# Reading the interface of a minibinder against a Bacteroidales prolyl isomerase

The target is a peptidyl-prolyl cis-trans isomerase from Bacteroidales, a type of enzyme that speeds rotation about the peptide bond preceding proline.

Target sequence: MSKKTEYLQKNADFLAALRKEEDIKELPCGVFYRIVAEGKGVSRQPNIRSVVSVHYTGTLINGRIFDDTRRIKCPAAFRLKDVITGWQIALPRMHVGDRWIIYIPSEAGYGKRAIGQIPGNSTLIFDVELLSIA

The binder is an 87-residue miniprotein with this starting sequence: MSEEELVEALVEEIQREYIRQAKAAGRLLSPEESLELIVKVMKRIMKKYGVPLMGSDASEKIRIRALRFQAKYHKREEEEALRHGPQ

Co-folded model of the target and the binder:
Amino acid sequence: MSKKTEYLQKNADFLAALRKEEDIKELPCGVFYRIVAEGKGVSRQPNIRSVVSVHYTGTLINGRIFDDTRRIKCPAAFRLKDVITGWQIALPRMHVGDRWIIYIPSEAGYGKRAIGQIPGNSTLIFDVELLSIA
Amino acid sequence: MSEEELVEALVEEIQREYIRQAKAAGRLLSPEESLELIVKVMKRIMKKYGVPLMGSDASEKIRIRALRFQAKYHKREEEEALRHGPQ
């Protein structure tokens, strides 16, 4: 089995195992999430046109970190319509103050192309804290 | 274009656009307005050069530099307000 085929299988196996876990919730397009913390008292949710400010850590299934705003203590800002499909699906369901772990199959992420430190066909795992909506 | 040159070009464009919009408004941009401007410029330039918005060293460096610019600009205006203080 080639290294590319092995990686494809490892990512598929990870998602199949994830679906069986009790605290996992399913969203469209094969996106899953787990709630780490819920925000207090404020019900604001972003929409596709919102600019959000977040802290996040992005990892691959092998634990390799490819992006980490918490390490540099500097939040990121994104307009939701401009980011990967998995974020566009998940973040509108979050409220300000929520912290989720979001699992994004490659089809809702970067697909078959390698991007920076992310190999093609990667499941993306984001620990996301929604700090504010601009 | 090297990664460093790209970061410098993007930061300069964010700075120019901030000043232009602040002058047109006659005031500092709000934090929300600043974030929208940063996001708009980043999207345009990074798409032009094929650099992803997340998961690259370039996008991280731009985020850090842009937020530090915003903080310095607001701090400078705060210091001017303190110089004129209460009567």

The target site includes strand residues Val51, Asp67 and Ala76 to Arg79, helical residues Asp82, Trp87 and Tyr110, and loop residues Ile72, Cys74, Val83 and Ile115. The binder meets it with helix 2, helix 3 and the loop connecting them. All structures and outcomes described here are computed predictions, and none comes from an experiment.

Each trial makes one or more swaps in the parent sequence, meaning the best binder design so far.

## The connecting loop and its flanking helices

What does D57F do, at the start of helix 3? It is expected to reduce affinity greatly. The binder's Asp57 only grazes the target's Gln117, yet with phenylalanine there the complex cannot be modelled reliably. So faint a contact does not explain the loss, although aspartate often stabilizes the first turn of a helix.

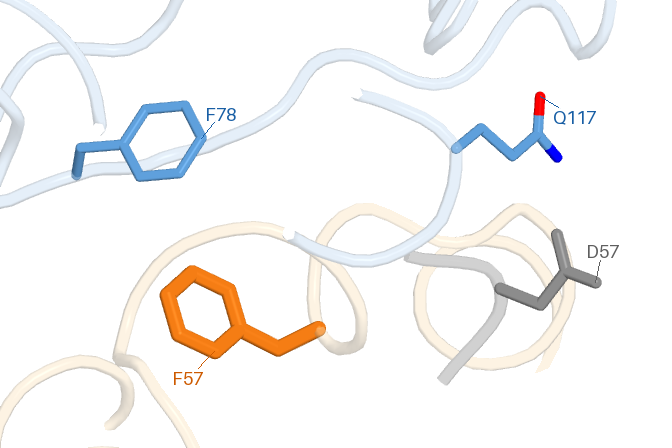
D57F is overlaid on the parent pose, with the old side chain gray, the new one orange and target residues Phe78 and Gln117 blue. Each close-up shows one of several predicted models, with close polar atoms joined by dashes; the discussion ignores those that don't recur across predictions.

How does K43R in helix 2 fare? Computed binding goes down, so lysine stays. The binder's Lys43 forms a salt bridge with the target's Asp82 while lying near the target's positive Lys81. Arginine keeps the charge but yields no dependable binding mode, perhaps because its broader tip fits this mixed-charge spot less well.

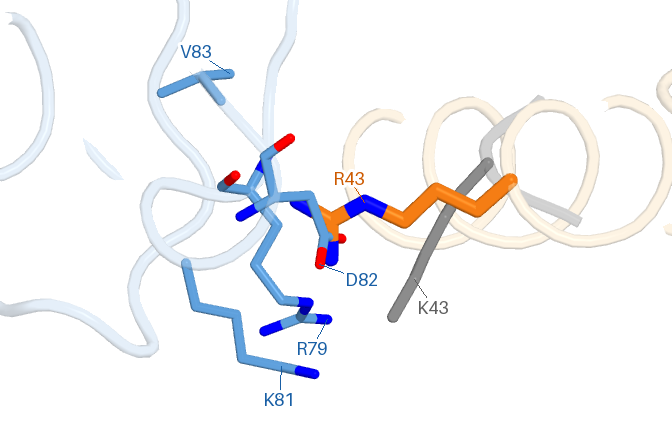
K43R is overlaid on the parent pose near target Arg79, Lys81 and Asp82.

What follows from M54Y in the connecting loop? The modelled interaction gets much weaker. The binder's Met54 nestles among the target's Phe78, Val83, Trp87 and Phe126, whereas the tyrosine variant has no convincing placement. A flexible, nonpolar chain probably follows the shape of this hydrophobic pocket better than a rigid ring with a hydroxyl.

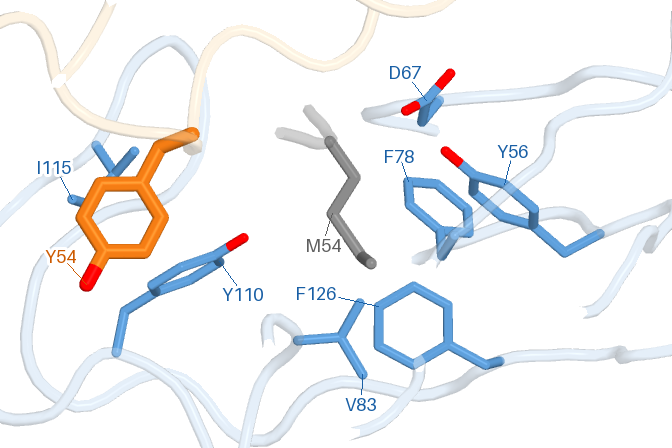
M54Y is overlaid on the parent pose among target Phe78, Val83, Tyr110 and Phe126.

What happens with D57L? This swap is predicted to be very harmful, and the starting design remains the parent sequence. Aspartate's light touch on the target's Gln117 again gives way to an uncertain complex. With both an aromatic and an aliphatic replacement faring badly, the position appears to prefer a polar or acidic residue.

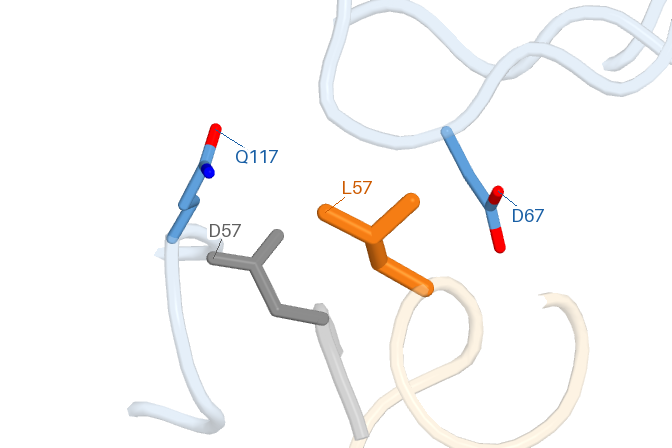
D57L is overlaid on the parent pose beside target Asp67 and Gln117.

## The contact faces of the helices

Where does I64T, in helix 3, take the design? Computed binding goes up sharply, and this variant becomes the parent sequence. Threonine rests against the target's Ile72 and Cys74, just as isoleucine does. In addition, the binder's Arg68 now hydrogen bonds to the backbone of that Ile72 and leans on Cys74, suggesting that the smaller residue lets the helix settle against the target loop.

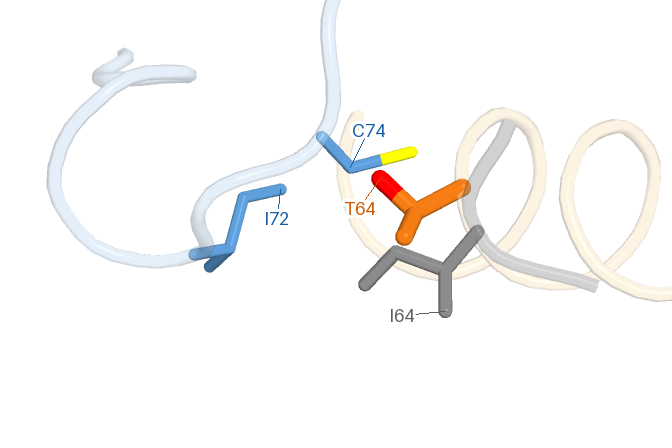
I64T is shown against target Ile72 and Cys74.

What comes of reversing a charge in helix 2 with K40D? The swap is expected to enhance affinity and is carried forward. The binder's Lys40 has no lasting partner, but aspartate forms a salt bridge with the target's Arg79. That pairing seems to outweigh both the nearby negative charge of target Asp82 and a lost contact between binder Arg63 and target Ala76.

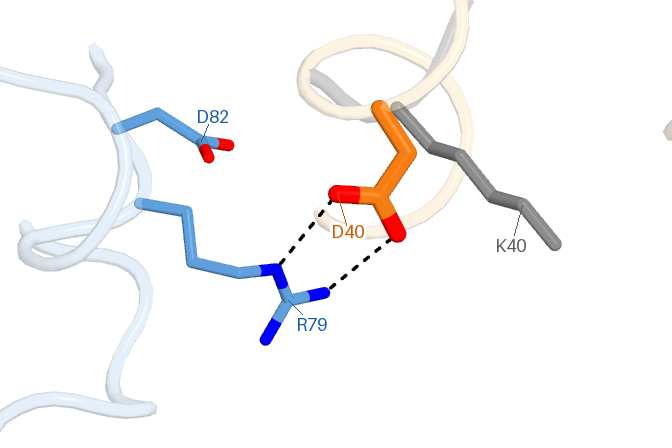
K40D is shown with target Arg79 and Asp82.

And V39R, one residue earlier? The modelled interaction becomes far weaker. The binder's Val39 sits against the target's Val51, Ala77, Phe78 and Arg79, and the arginine variant finds no reliable fit. A long, positive side chain is probably too large for this snug spot and may also repel that Arg79.

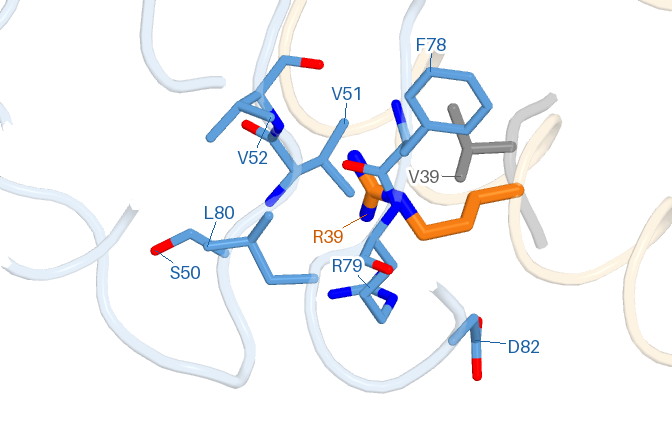
V39R is overlaid on the parent pose by target Val51, Phe78 and Arg79.

What is the effect of shortening an acidic side chain with E36D? Computed binding drops steeply. The binder's Glu36 lies against the target's Val51 and pairs with its Arg79, while the aspartate variant cannot be placed with confidence. Since the charge is unchanged, lost reach is a likely cause.

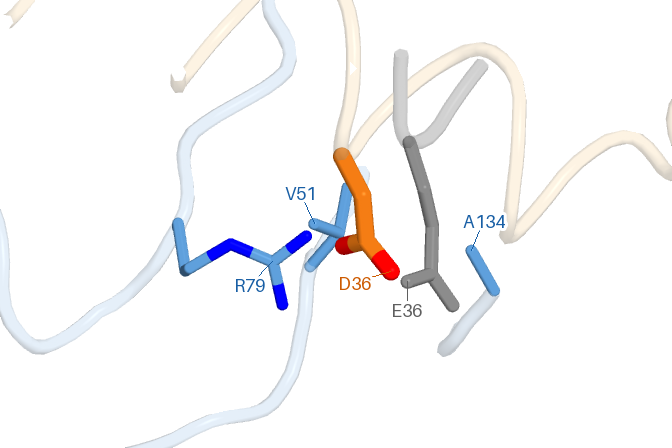
E36D is overlaid on the parent pose near target Val51, Arg79 and Ala134.

How do L35Y, E36A, L53F and T64R behave together? The set is predicted to be strongly harmful and is dropped. In the parent sequence, Leu35 touches target Val51 and Ala77, Glu36 meets target Val51 and Arg79, Leu53 touches target Asp82, and Thr64 meets target Ile72 and Cys74. The variant gives no trustworthy structure, and the blame cannot be assigned to any one swap.

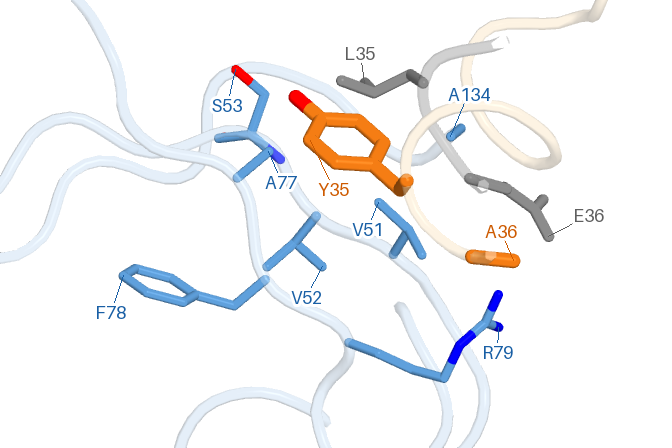
L35Y and E36A are overlaid on the parent pose near target Val51, Ala77 and Arg79.

## Around the loop and helix 3

What does the loop swap P52G bring? A large reduction in affinity is expected. The binder's Pro52 rests on the target's Ile115, and with glycine no clear binding mode emerges. Glycine removes the nonpolar ring and frees the backbone, so it may cost both a contact and the loop shape that presents binder Met54.

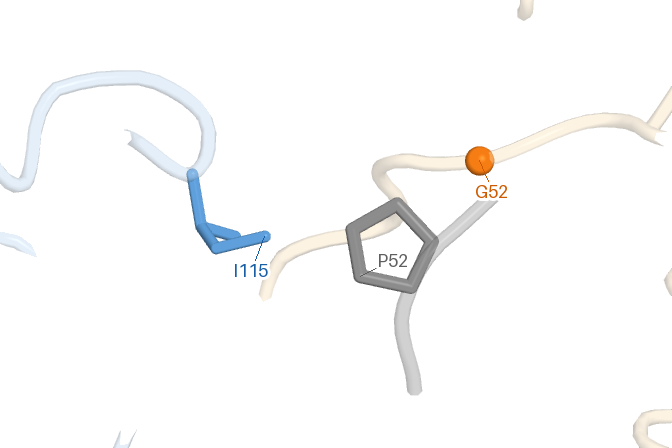
P52G is overlaid on the parent pose next to target Ile115.

What is the joint effect of E32D, Y49H, E60R and E77A? The modelled interaction gets stronger, and all four enter the parent sequence. Binder residue 32 still touches target Ala134, while residues 49 and 77 make no persistent target contact before or after.

At binder position 60, glutamate pairs with target Arg71 but sits near the negative Asp67. Arginine reverses this, bridging to Asp67 while lying near the positive Arg71, and it touches target Thr69 as well as Ile72. Meanwhile, binder Arg63 loses its bridge to target Asp67, binder Arg68 leaves target Cys74, and binder Leu53 moves from target Asp82 to Phe78. No single swap can be credited with the gain.

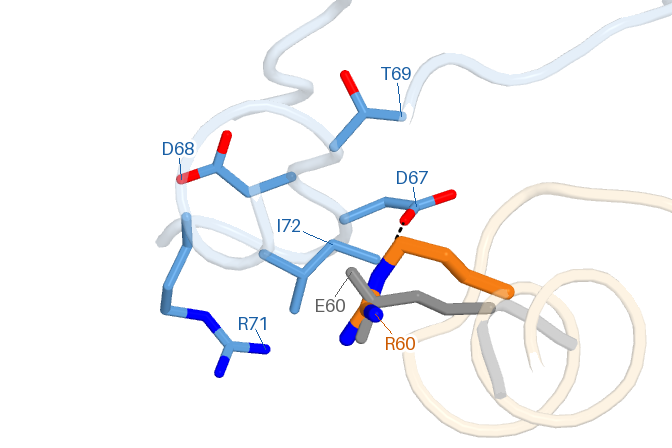
E60R is shown with target Asp67, Thr69, Arg71 and Ile72.

How does the loop respond to S56T? The swap is predicted to be harmless but no help, so serine stays. The binder's Ser56 skims the target's Phe66, Asp67 and Gly116. Threonine lies against target Ile115, and binder Met54 picks up target Tyr56, a reminder that added contacts need not raise predicted affinity.

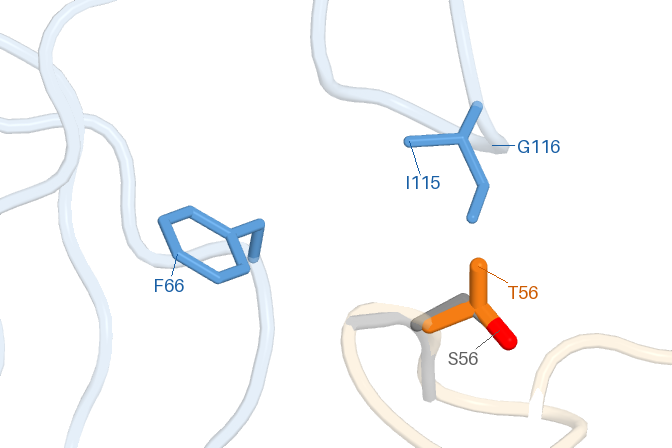
S56T is shown near target Phe66, Ile115 and Gly116.

What about D57E? Computed binding holds about level, and the swap is not kept. In the current parent sequence, Asp57 has a backbone hydrogen bond with target Phe66 and a salt bridge with target Arg71. Glutamate retains only the bridge, and binder Thr64 loses touch with target Ile72. Set beside phenylalanine and leucine, this suggests that acidic character matters more here than exact length.

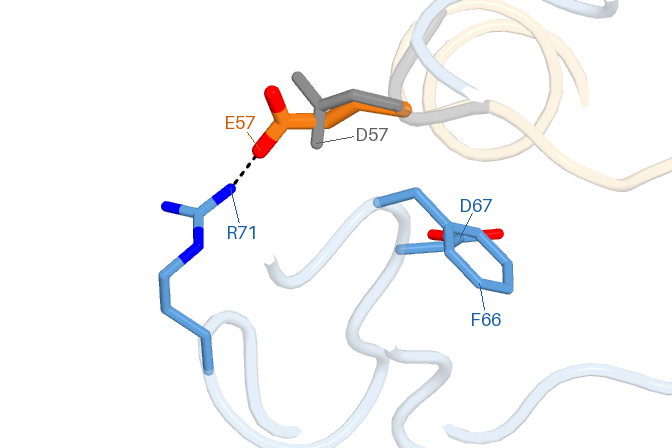
D57E is shown with target Phe66, Asp67 and Arg71.

What does R60H change? The modelled interaction is about as strong as before, and arginine is retained. Histidine gives up the salt bridge to the target's Asp67, stays against its Thr69 and Ile72, and hydrogen bonds to the backbone of its Cys74. Either the new bond compensates or the bridge contributes little.

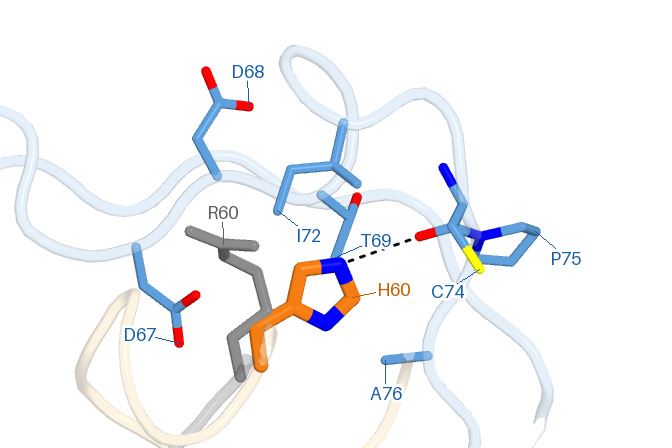
R60H is shown among target Asp67, Thr69, Ile72 and Cys74.

## Along helix 2 and across the target's strands

How does the charge reversal R44E turn out? It is predicted to be helpful and joins the parent sequence. Neither side chain steadily touches the target, so direct contacts do not explain the gain. Elsewhere, binder Arg63 takes back the bridge to target Asp67 from binder Arg60, which also leaves target Thr69. Binder Glu36 reaches target Ala134, and binder Leu53 regains target Asp82. The altered charge may act indirectly on how the helices sit.

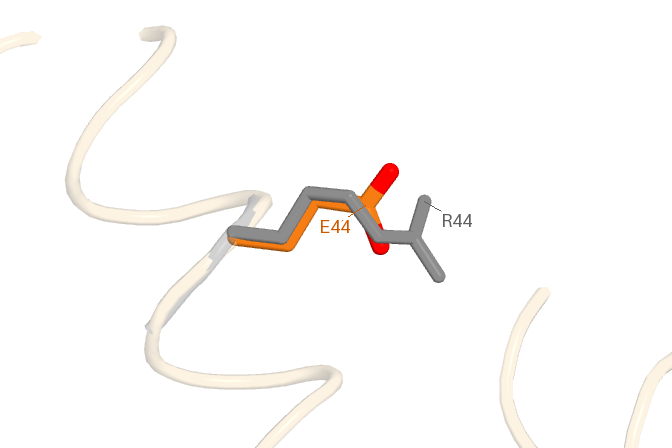
R44E is shown with no target residue close enough to draw.

What results from V39M? Computed binding goes down a long way. Methionine keeps valine's contacts with the target's Val51 and Arg79 but loses Ala77 and Phe78. The binder's Asp32, Leu35 and Glu36 also lose packing, and new links from binder Gly50 to target Arg113 and binder Arg60 to target Asp67 do not make up the difference. Together with V39R, this points to a size limit that applies even to nonpolar residues.

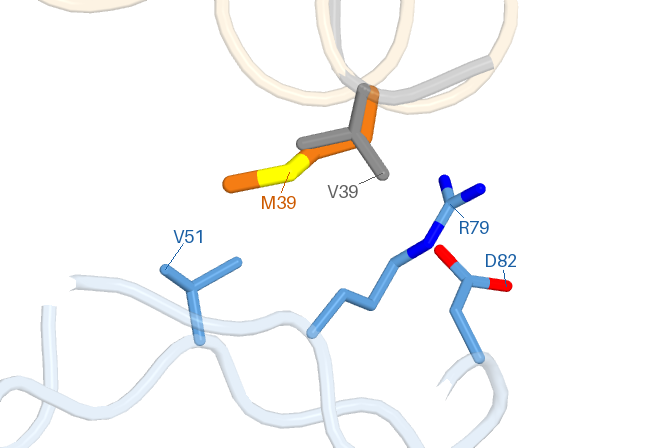
V39M is shown by target Val51, Arg79 and Asp82, with the parent binder overlaid on the new pose.

How does R63V in helix 3 affect the design? It is expected to reduce affinity severely. The binder's Arg63 hydrogen bonds to the target's Tyr56, pairs with its Asp67 and lies along its Ala76 and Phe78. Valine scarcely reaches target Ala77 and Phe78, and the binder shifts, rearranging the contacts of helix 2. Arginine's long stem and charged tip therefore appear to hold the binder in position.

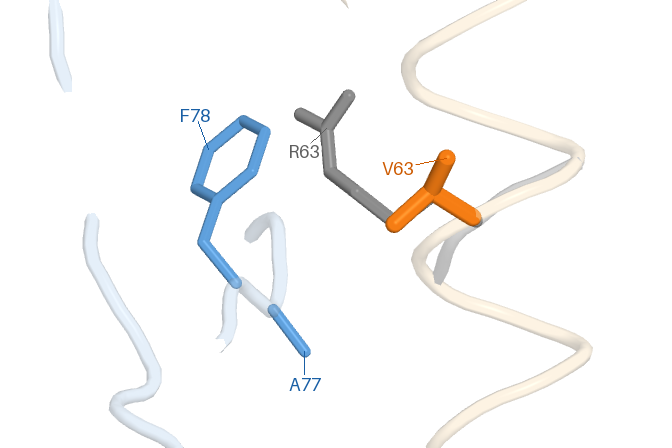
R63V is shown near target Ala77 and Phe78, with the parent binder overlaid on the new pose.

What happens when E36R reverses a charge? Expected affinity is essentially unchanged, and glutamate stays. Arginine gives up the salt bridge with the target's Arg79, but still covers the target's Val51 and Ala134 and hydrogen bonds to the latter's backbone. Binder Leu35 loses contact with target Val51. Compared with E36D, the result suggests that length counts for more than charge here.

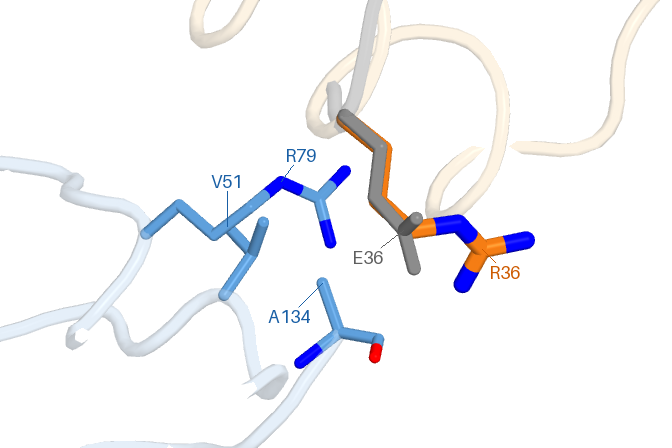
E36R is shown with target Val51, Arg79 and Ala134.

## The loop and the aromatic pocket

What do M54E, G55D, R60E and P86A do in combination? The modelled interaction gets far weaker, and the set is discarded. In the parent sequence, Met54 fills the hydrophobic pocket, the Gly55 backbone bonds to target Asp67, Arg60 only brushes the target, and Pro86 has no regular partner. The variant has no credible bound structure. Burying a charge and crowding acids around target Asp67 are plausible causes, but this trial cannot separate them.

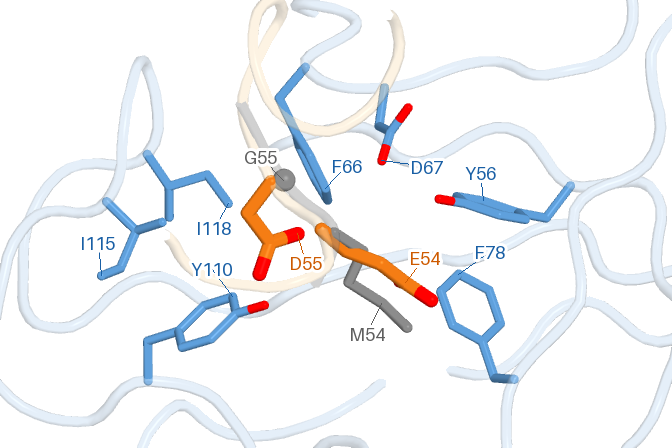
M54E and G55D are overlaid on the parent pose among target Tyr56, Asp67, Phe78 and Tyr110.

## The whole interface

The best design overall carries E32D, K40D, R44E, Y49H, E60R, I64T and E77A. Its interface is modelled with confidence, and its predicted binding is far stronger than that of the starting design.

Final sequence: MSEEELVEALVEEIQREYIRQAKAAGRLLSPDESLELIVDVMKEIMKKHGVPLMGSDASRKIRTRALRFQAKYHKRAEEEALRHGPQ

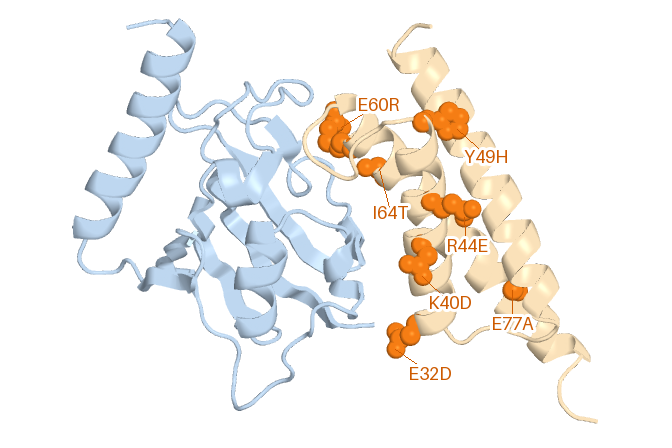
The final complex is shown with the target pale blue, the binder pale orange and side chains that differ from the start as orange spheres.

For the target's nonpolar surfaces, the predictions favor a close fit from the binder: compact Val39 against the strands, flexible Met54 in the aromatic pocket, and Pro52 beside target Ile115. They also favor the smaller Thr64 over isoleucine next to target Ile72 and Cys74.

Around that core, they favor binder Arg63 paired with target Asp67, binder Asp40 with target Arg79, and binder Lys43 with target Asp82. The binder also does best with a long side chain at 36, an acidic one at 57 and glutamate over arginine at 44, while positions 56 and 60 allow some variation.

The changes to avoid, by these predictions, are extra bulk at binder position 39, short side chains at 36 or 63, arginine at 43, glycine at 52, tyrosine at 54 and hydrophobic residues at 57.